The starting design was a 63-residue helical minibinder set against a surface-adhesin protein E-like domain-containing protein from Acetobacteraceae. All structures and binding outcomes described here were computed, not measured.

Target sequence: MRARPALALALLLAACAAEAPGPAAPEPPAYPPPPAGWRAIPALSTEGDIVSGYVQQNGLVATGAVRRAWILLNLRESIPIPETGGRAQSVRFLGEYRCAERLWRPLEGAWFARLGGQEPVHAERPRGSGFRPALPGTLGGAFLDAACSL

Starting binder: MTKKQKKKAKKFVKKHKKELKKVKKKGGDYSLMQVFAFLAEYPLGNLLEVLKQLIEPYKEFLK

In silico complex, binder last:
């Protein structure tokens, strides 16, 4: 008669049946896709004048209590640019954000003739810009939340 | 742009006219970006109409 071997309790790698449901095929976006390295700001894609908005993920600079990040906005319709006589349908700007105080200001930027920050028509470096409130429910609030949550 | 949005934009510009003049005149070059930063402080659903209504008087401050 043979002795019974001791049963070793193997690790139950019970793969919980981790079937992910197949995603539905996405519909094409109604607006241009975000540029590579930019994250969409969903709060900016509401009914209104901004078609889509983005924050640059790889351009974030943090210095002490202050962050700097680029924002890109696509506009529903173009606006005239008095300085150049051109028209702009997108704008890209570098913002400076005091996350704890909820204050922000633009440091520099450019207005573009086409969506997605294409065909520059006017560039600015605003002098003497004071910090402004970035309150919830405002555009400044959305910019700050995006920059401060990276 | 609807009649309602134009009326709201006109009312906003009238209400904030003094502060908008200070933003445009303060300390140097006038800048559409500075006007935009001011508007971004408020819960505006009609930003483009407000910008359009400001552009005509903005040209006055460029002289």
């Amino acid at each position: 008669m043979r002795a019974r071997p001791a049963l070793a309790l193997a690790l139950l790698l019970a793969a919980c049946a981790a079937e992910a449901p197949g995603p539905a095929a996405p519909e094409p976006p109604a607006y241009p896709p975000p540029p590579a390295g930019w994250r969409a700001i969903p709060a900016l894609s509401t009914e209104g004048d901004i078609v889509s908005g983005y924050v640059q993920q790889n351009g974030l600079v943090a210095t002490g209590a202050v962050r700097r990040a680029w924002i890109l906005l696509n506009l529903r319709e173009s606006i005239p640019i008095p300085e150049t006589g051109g028209r702009a349908q997108s704008v890209r700007f570098l913002g400076e954000y005091r996350c704890a105080e909820r204050l922000w200001r633009p440091l520099e930027g450019a207005w573009f003739a086409r969506l997605g920050g294409q065909e520059p028509v006017h560039a600015e470096r605003p002098r003497g810009s004071g910090f402004r409130p970035a309150l919830p429910g405002t555009l400044g609030g959305a910019f700050l939340d995006a920059a401060c949550s990276l | 742009m609807t009649k309602k949005q134009k009326k709201k934009a006109k009312k906003f510009v009238k209400k904030h006219k003094k502060e908008l003049k200070k933003v445009k005149k303060k300390g140097g070059d006038y800048s559409l970006m500075q006007v935009f930063a001011f508007l971004a402080e408020y819960p505006l659903g009609n930003l483009l109409e407000v910008l359009k209504q400001l552009i005509e008087p903005y040209k006055e401050f460029l002289k």

The binder's second helix formed the middle of the interface. Its L32, M33, F36 and A37 lay on a largely nonpolar target surface that included F93, W104, P106, W111 and F143. Polar contacts flanked this patch: binder S31 hydrogen-bonded to target E124, and binder E41 formed a salt bridge with target R132. The third helix ran past target D49 and along the stretch from target E77 to E83.

The first candidate, G45→P/K59→E, was predicted to strengthen binding and became the current lead. In the binder's loop, glycine had grazed target G48 and D49, while proline grazed only D49. In the third helix, glutamate made lighter contact with target P82 than lysine had. These contacts did not explain the gain. Proline may have stiffened the loop, but neither swap was tested alone.

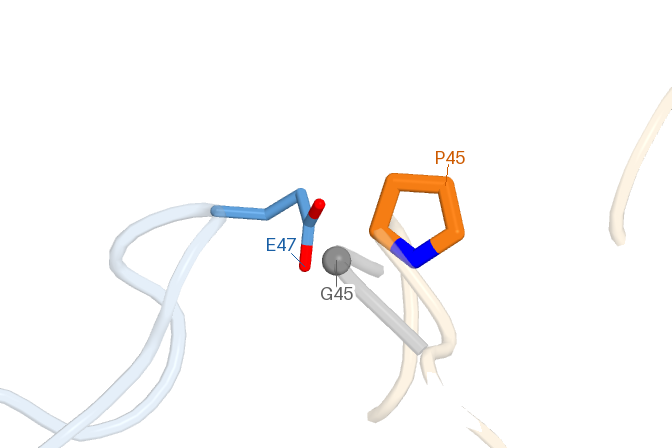
G45→P near target E47, with the old side chain in gray, the new one in orange and the target in blue. In every panel, a dashed line is a polar contact in that particular model; the discussion ignores those that don't recur across predictions.

P45→N/I55→R was predicted to weaken binding relative to that lead. Asparagine only brushed target E47 and D49. In the third helix, isoleucine had rested against target P80 and P82, whereas arginine kept only P82, and binder Y58 lost its own contact with that proline. A looser loop or poorer nonpolar packing could have been responsible.

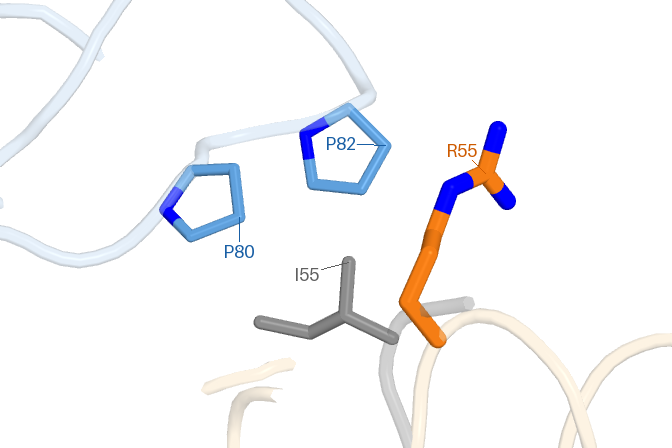
I55→R with target P80 and P82.

The single swap E41→I, in the second helix, was predicted to be very harmful. Glutamate had paired with target R132 and lain against target P133. Isoleucine still touched the arginine but could not balance its charge, which suggested that the salt bridge mattered more than simply filling the space.

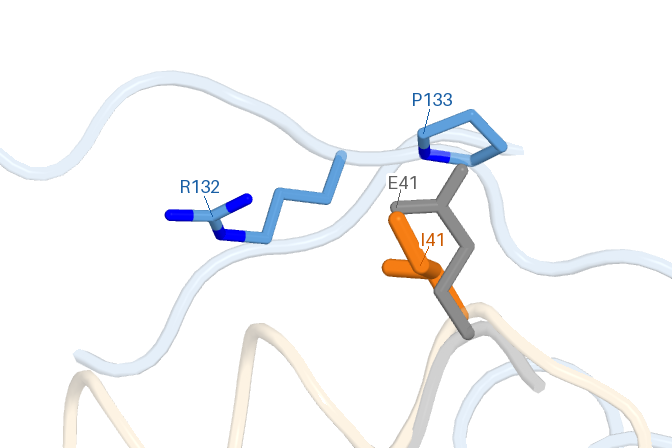
E41→I with target R132 and P133.

For Y58→L, the prediction was weaker binding. The tyrosine, late in the third helix, had leaned on target P82, and leucine found no lasting contact. Aromatic rings often stack well on proline, and the shorter, branched side chain probably could not reproduce that fit.

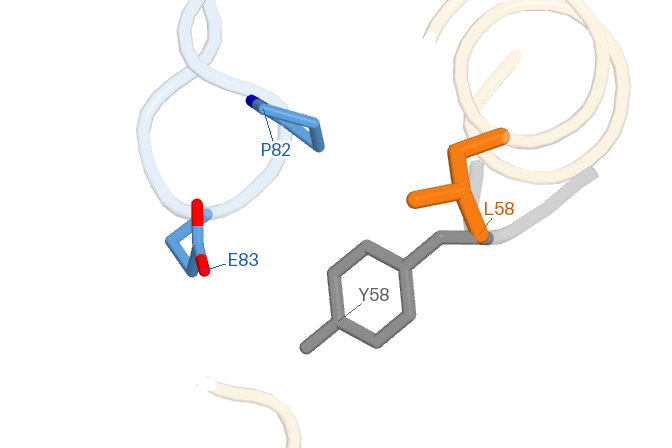
Y58→L beside target P82 and E83.

The candidate L32→Y/L44→R was predicted to weaken binding greatly. Tyrosine kept leucine's contact with target W111 and its backbone hydrogen bond to target E124, spread onto target I81, P82 and H122, and hydrogen-bonded to target E83. In the loop, arginine reached target E47, where leucine had had no steady partner. The added contacts did not explain the loss, and showed that a broader interface need not fare better.

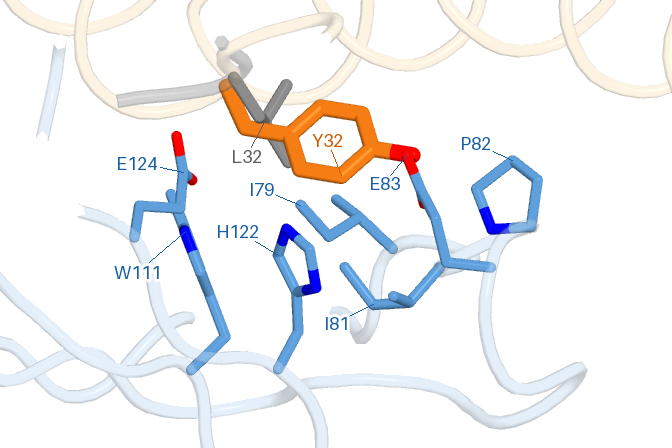
L32→Y among target I79, I81, P82, E83, W111, H122 and E124.

Reversing a charge in the third helix with K52→E was predicted to be harmful. Lysine had formed a salt bridge with target E77. Glutamate instead paired with target R87 and lay against target P80. The new pairing apparently did not make up for the old one, perhaps because it brought a negative charge near an acidic part of the target.

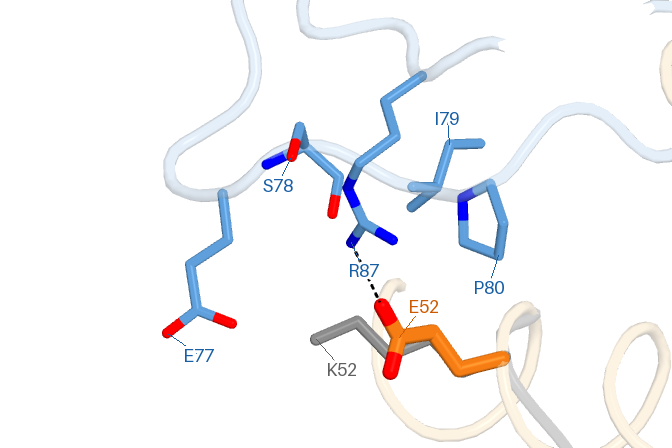
K52→E with target E77, P80 and R87.

A40→E/K52→M was predicted to weaken binding severely. This candidate could not be placed reliably on the target, so its contacts were unknown. In the current lead, the backbone of A40 hydrogen-bonded to target T138 and G140, a close approach that probably left little room for a larger, charged side chain. Methionine also could not keep the salt bridge to target E77, so either swap could have contributed.

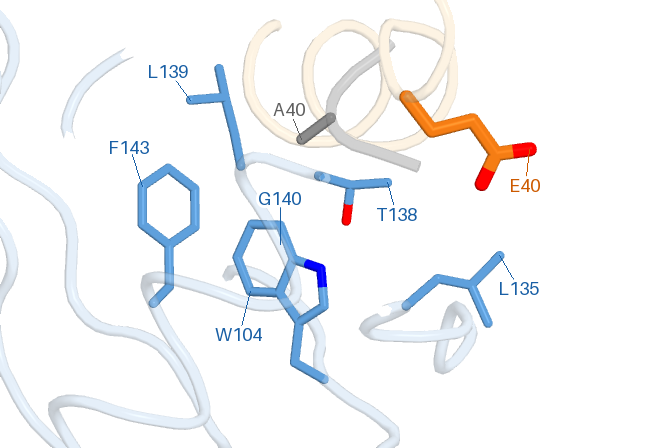
A40→E, with the variant laid onto the earlier design's pose, near target W104, T138, L139, G140 and F143.

Weaker binding was predicted for L32→Q, at the start of the second helix. Glutamine retained the contact with target W111 and the backbone bond to target E124 and added target I81 and P82, while binder Y30 lost touch with target E83. A polar amide may have suited these nonpolar neighbours less well than leucine did.

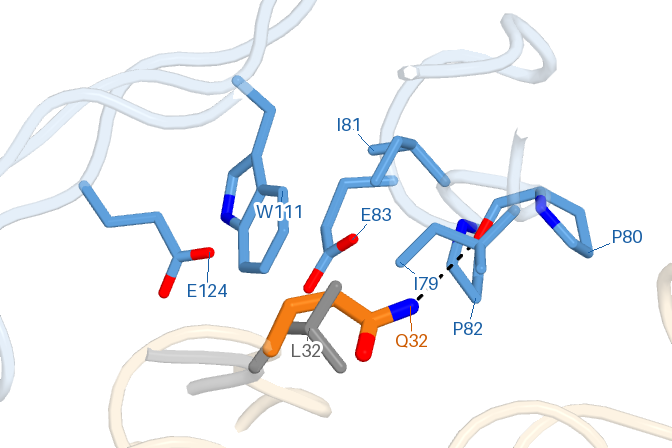
L32→Q among target I81, P82, E83, W111 and E124.

M1→R/P45→R was predicted to be harmless but no help, and the current lead stayed. At the binder's N-terminus, arginine gave up methionine's faint contact with target E77. In the loop, arginine replaced proline's light touch on target D49 with a salt bridge to target E47. Salt bridges exposed to water often contribute little, which may have been the case here.

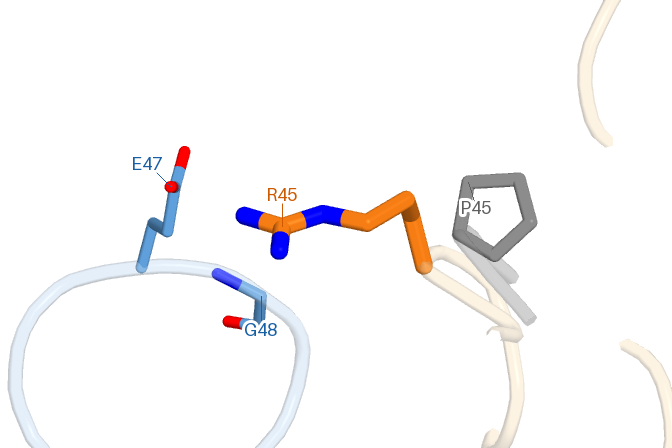
P45→R near target E47 and G48.

The related candidate M1→R/E19→D was predicted to leave binding about the same and was not kept. This time R1 formed salt bridges with target D49 and E77, while the shorter aspartate in the first helix lost glutamate's bridge to target R132. The gain and loss may have cancelled, or both may have been minor.

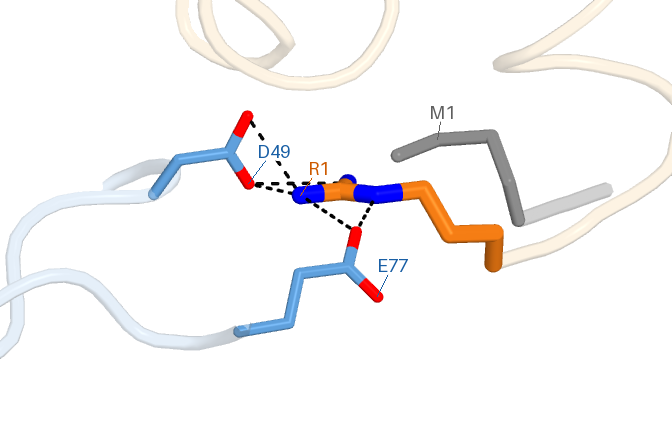
M1→R with target D49 and E77.

S31→T, just before the second helix, was predicted to be harmful. Serine had hydrogen-bonded to target E124, which threonine only skimmed. Binder K26 also lost its hold on target G128, as did binder Y30 on target E83. Although threonine has a hydroxyl too, its extra methyl group may have turned it away or shifted the loop.

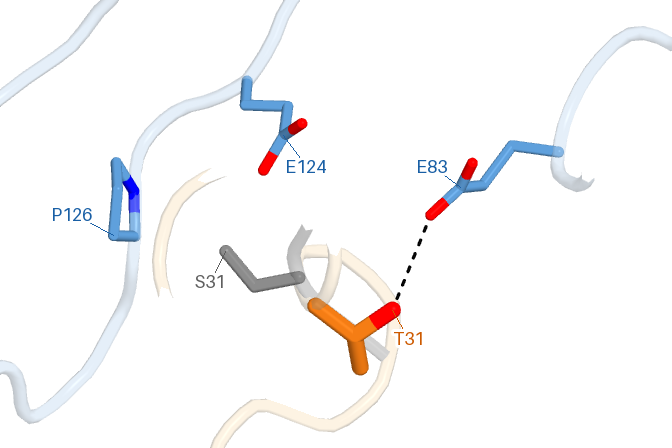
S31→T near target E83, E124 and P126.

With L51→T, in the third helix, binding was predicted to weaken sharply. Both side chains made only glancing contact with target I79, so the contacts offered no clear explanation. Threonine is more polar and less suited to helices than leucine, and it may have unsettled the binder's own fold.

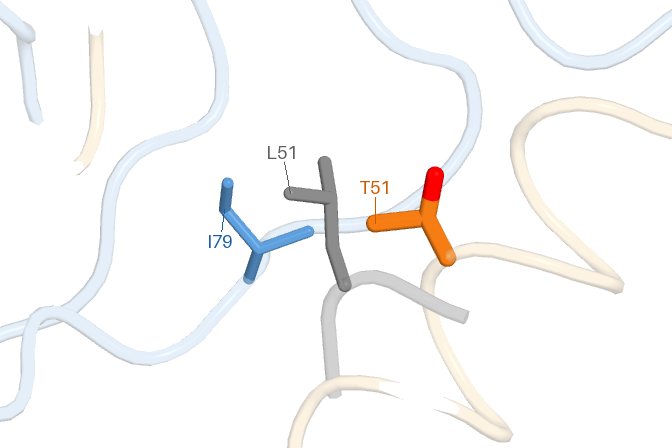
L51→T beside target I79.

The pair L48→R/K52→L was predicted to weaken binding. Leucine at 48 had lain against target D49, L75 and E77; arginine lost L75 but formed a salt bridge with E77. At 52, leucine gave up lysine's bridge to that same glutamate and settled against target P80. This candidate alone could not separate the two effects.

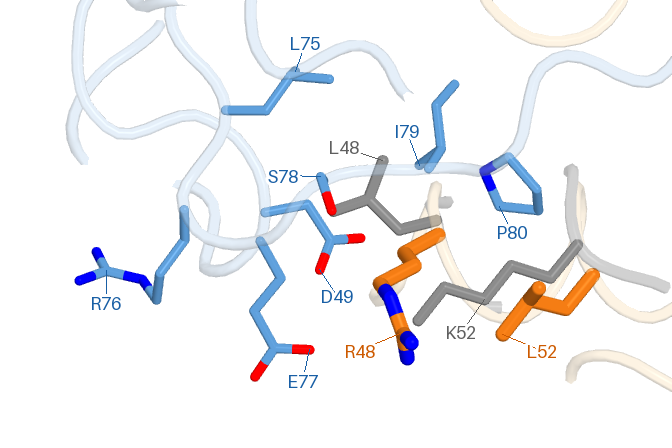
L48→R/K52→L with target D49, L75, R76, E77 and P80.

On its own, L48→R was predicted to strengthen binding greatly, and this candidate became the current lead. Arginine kept the backbone hydrogen bond to target D49 and joined binder K52 in pairing with target E77, despite the like charge of target R76 nearby. Elsewhere, binder L32 gained contacts with target I81 and P82 and a backbone bond to target E83, while binder K26 and Y30 lost contacts. Comparison with the preceding candidate showed that K52→L was predicted to be harmful alongside R48, plausibly because this acidic region was best matched by both positive side chains.

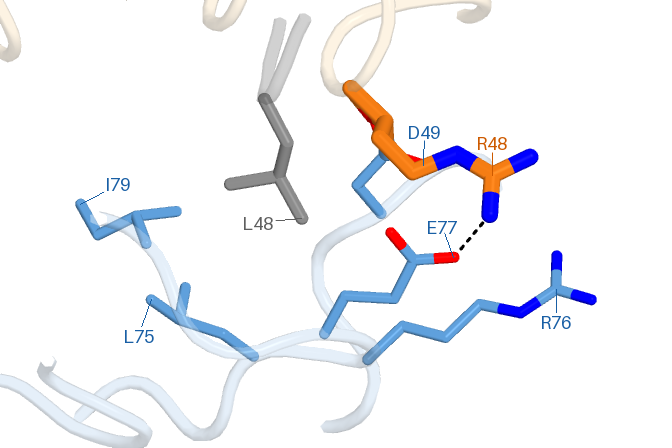
L48→R with target D49, L75, R76, E77 and I79.

E49→G, in the third helix, was predicted to make little difference to the new lead and was not carried forward. The glutamate had had no steady target partner, whereas glycine made a backbone hydrogen bond to target D49. Contacts around target T138 and L139 were rearranged, with gains and losses that may have balanced.

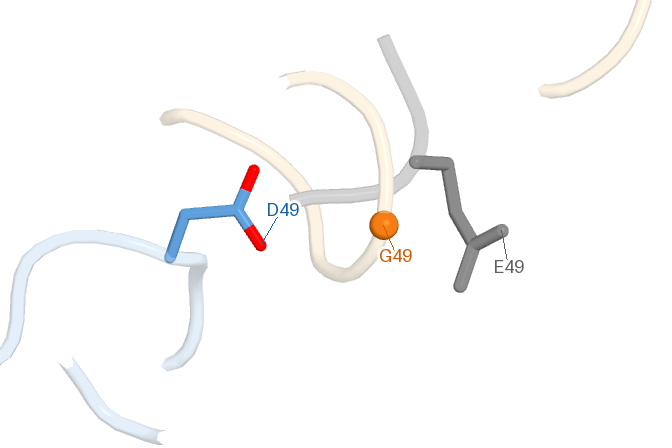
Binder E49→G beside target D49.

Y58→W was predicted to be strongly harmful. In the current lead, tyrosine lay against target P82 and E83 and hydrogen-bonded to E83. Tryptophan held none of these contacts, and binder L32 lost target I81 and P82. Since neither leucine nor tryptophan stayed engaged, the site seemed to depend on tyrosine's particular shape, and possibly its hydroxyl.

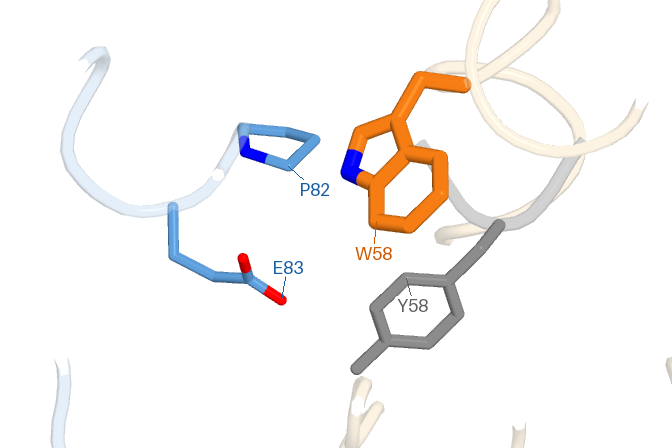
Y58→W, with the old binder laid onto the new pose, near target P82 and E83.

The best design overall therefore carried G45→P/L48→R/K59→E. It was predicted to bind far more strongly than the starting design, and its interface was modelled with confidence.

Final binder: MTKKQKKKAKKFVKKHKKELKKVKKKGGDYSLMQVFAFLAEYPLPNLREVLKQLIEPYEEFLK

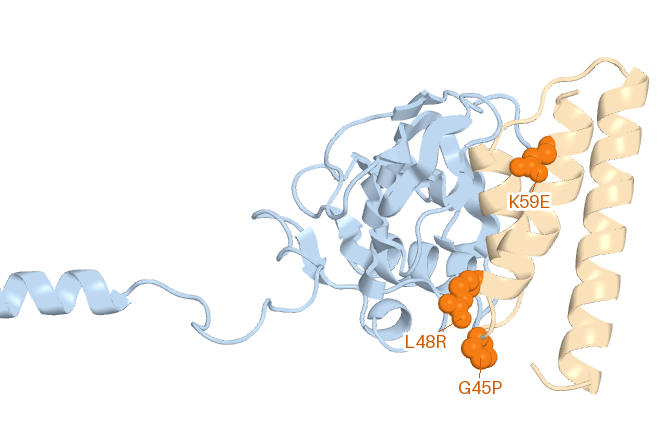
The whole final complex, with the target in pale blue, the binder in pale orange and the side chains that differ from the start as orange spheres.

Taken together, the predictions favored a nonpolar helix face, made of binder L32, M33, F36, A37 and A40, against the target's aromatic patch. The case for M33, F36 and A37 rested on contacts alone, since they were never swapped. Around that face, the predictions favored serine at 31 for target E124, glutamate at 41 for target R132, and tyrosine at 58 for target P82 and E83. The clearest gain came from arginine at 48, with lysine retained at 52, both facing target E77. Leucine was preferred to threonine at 51, beside target I79.

The changes to avoid, by the same predictions, were removing the charges at binder positions 41 and 52, placing more polar side chains at 32 or 51, replacing S31 or Y58 with near relatives, and probably crowding position 40. Extra salt bridges from positions 1 and 45 brought no evident benefit in the combinations tried, so where a charge sat appeared to matter more than simply adding one.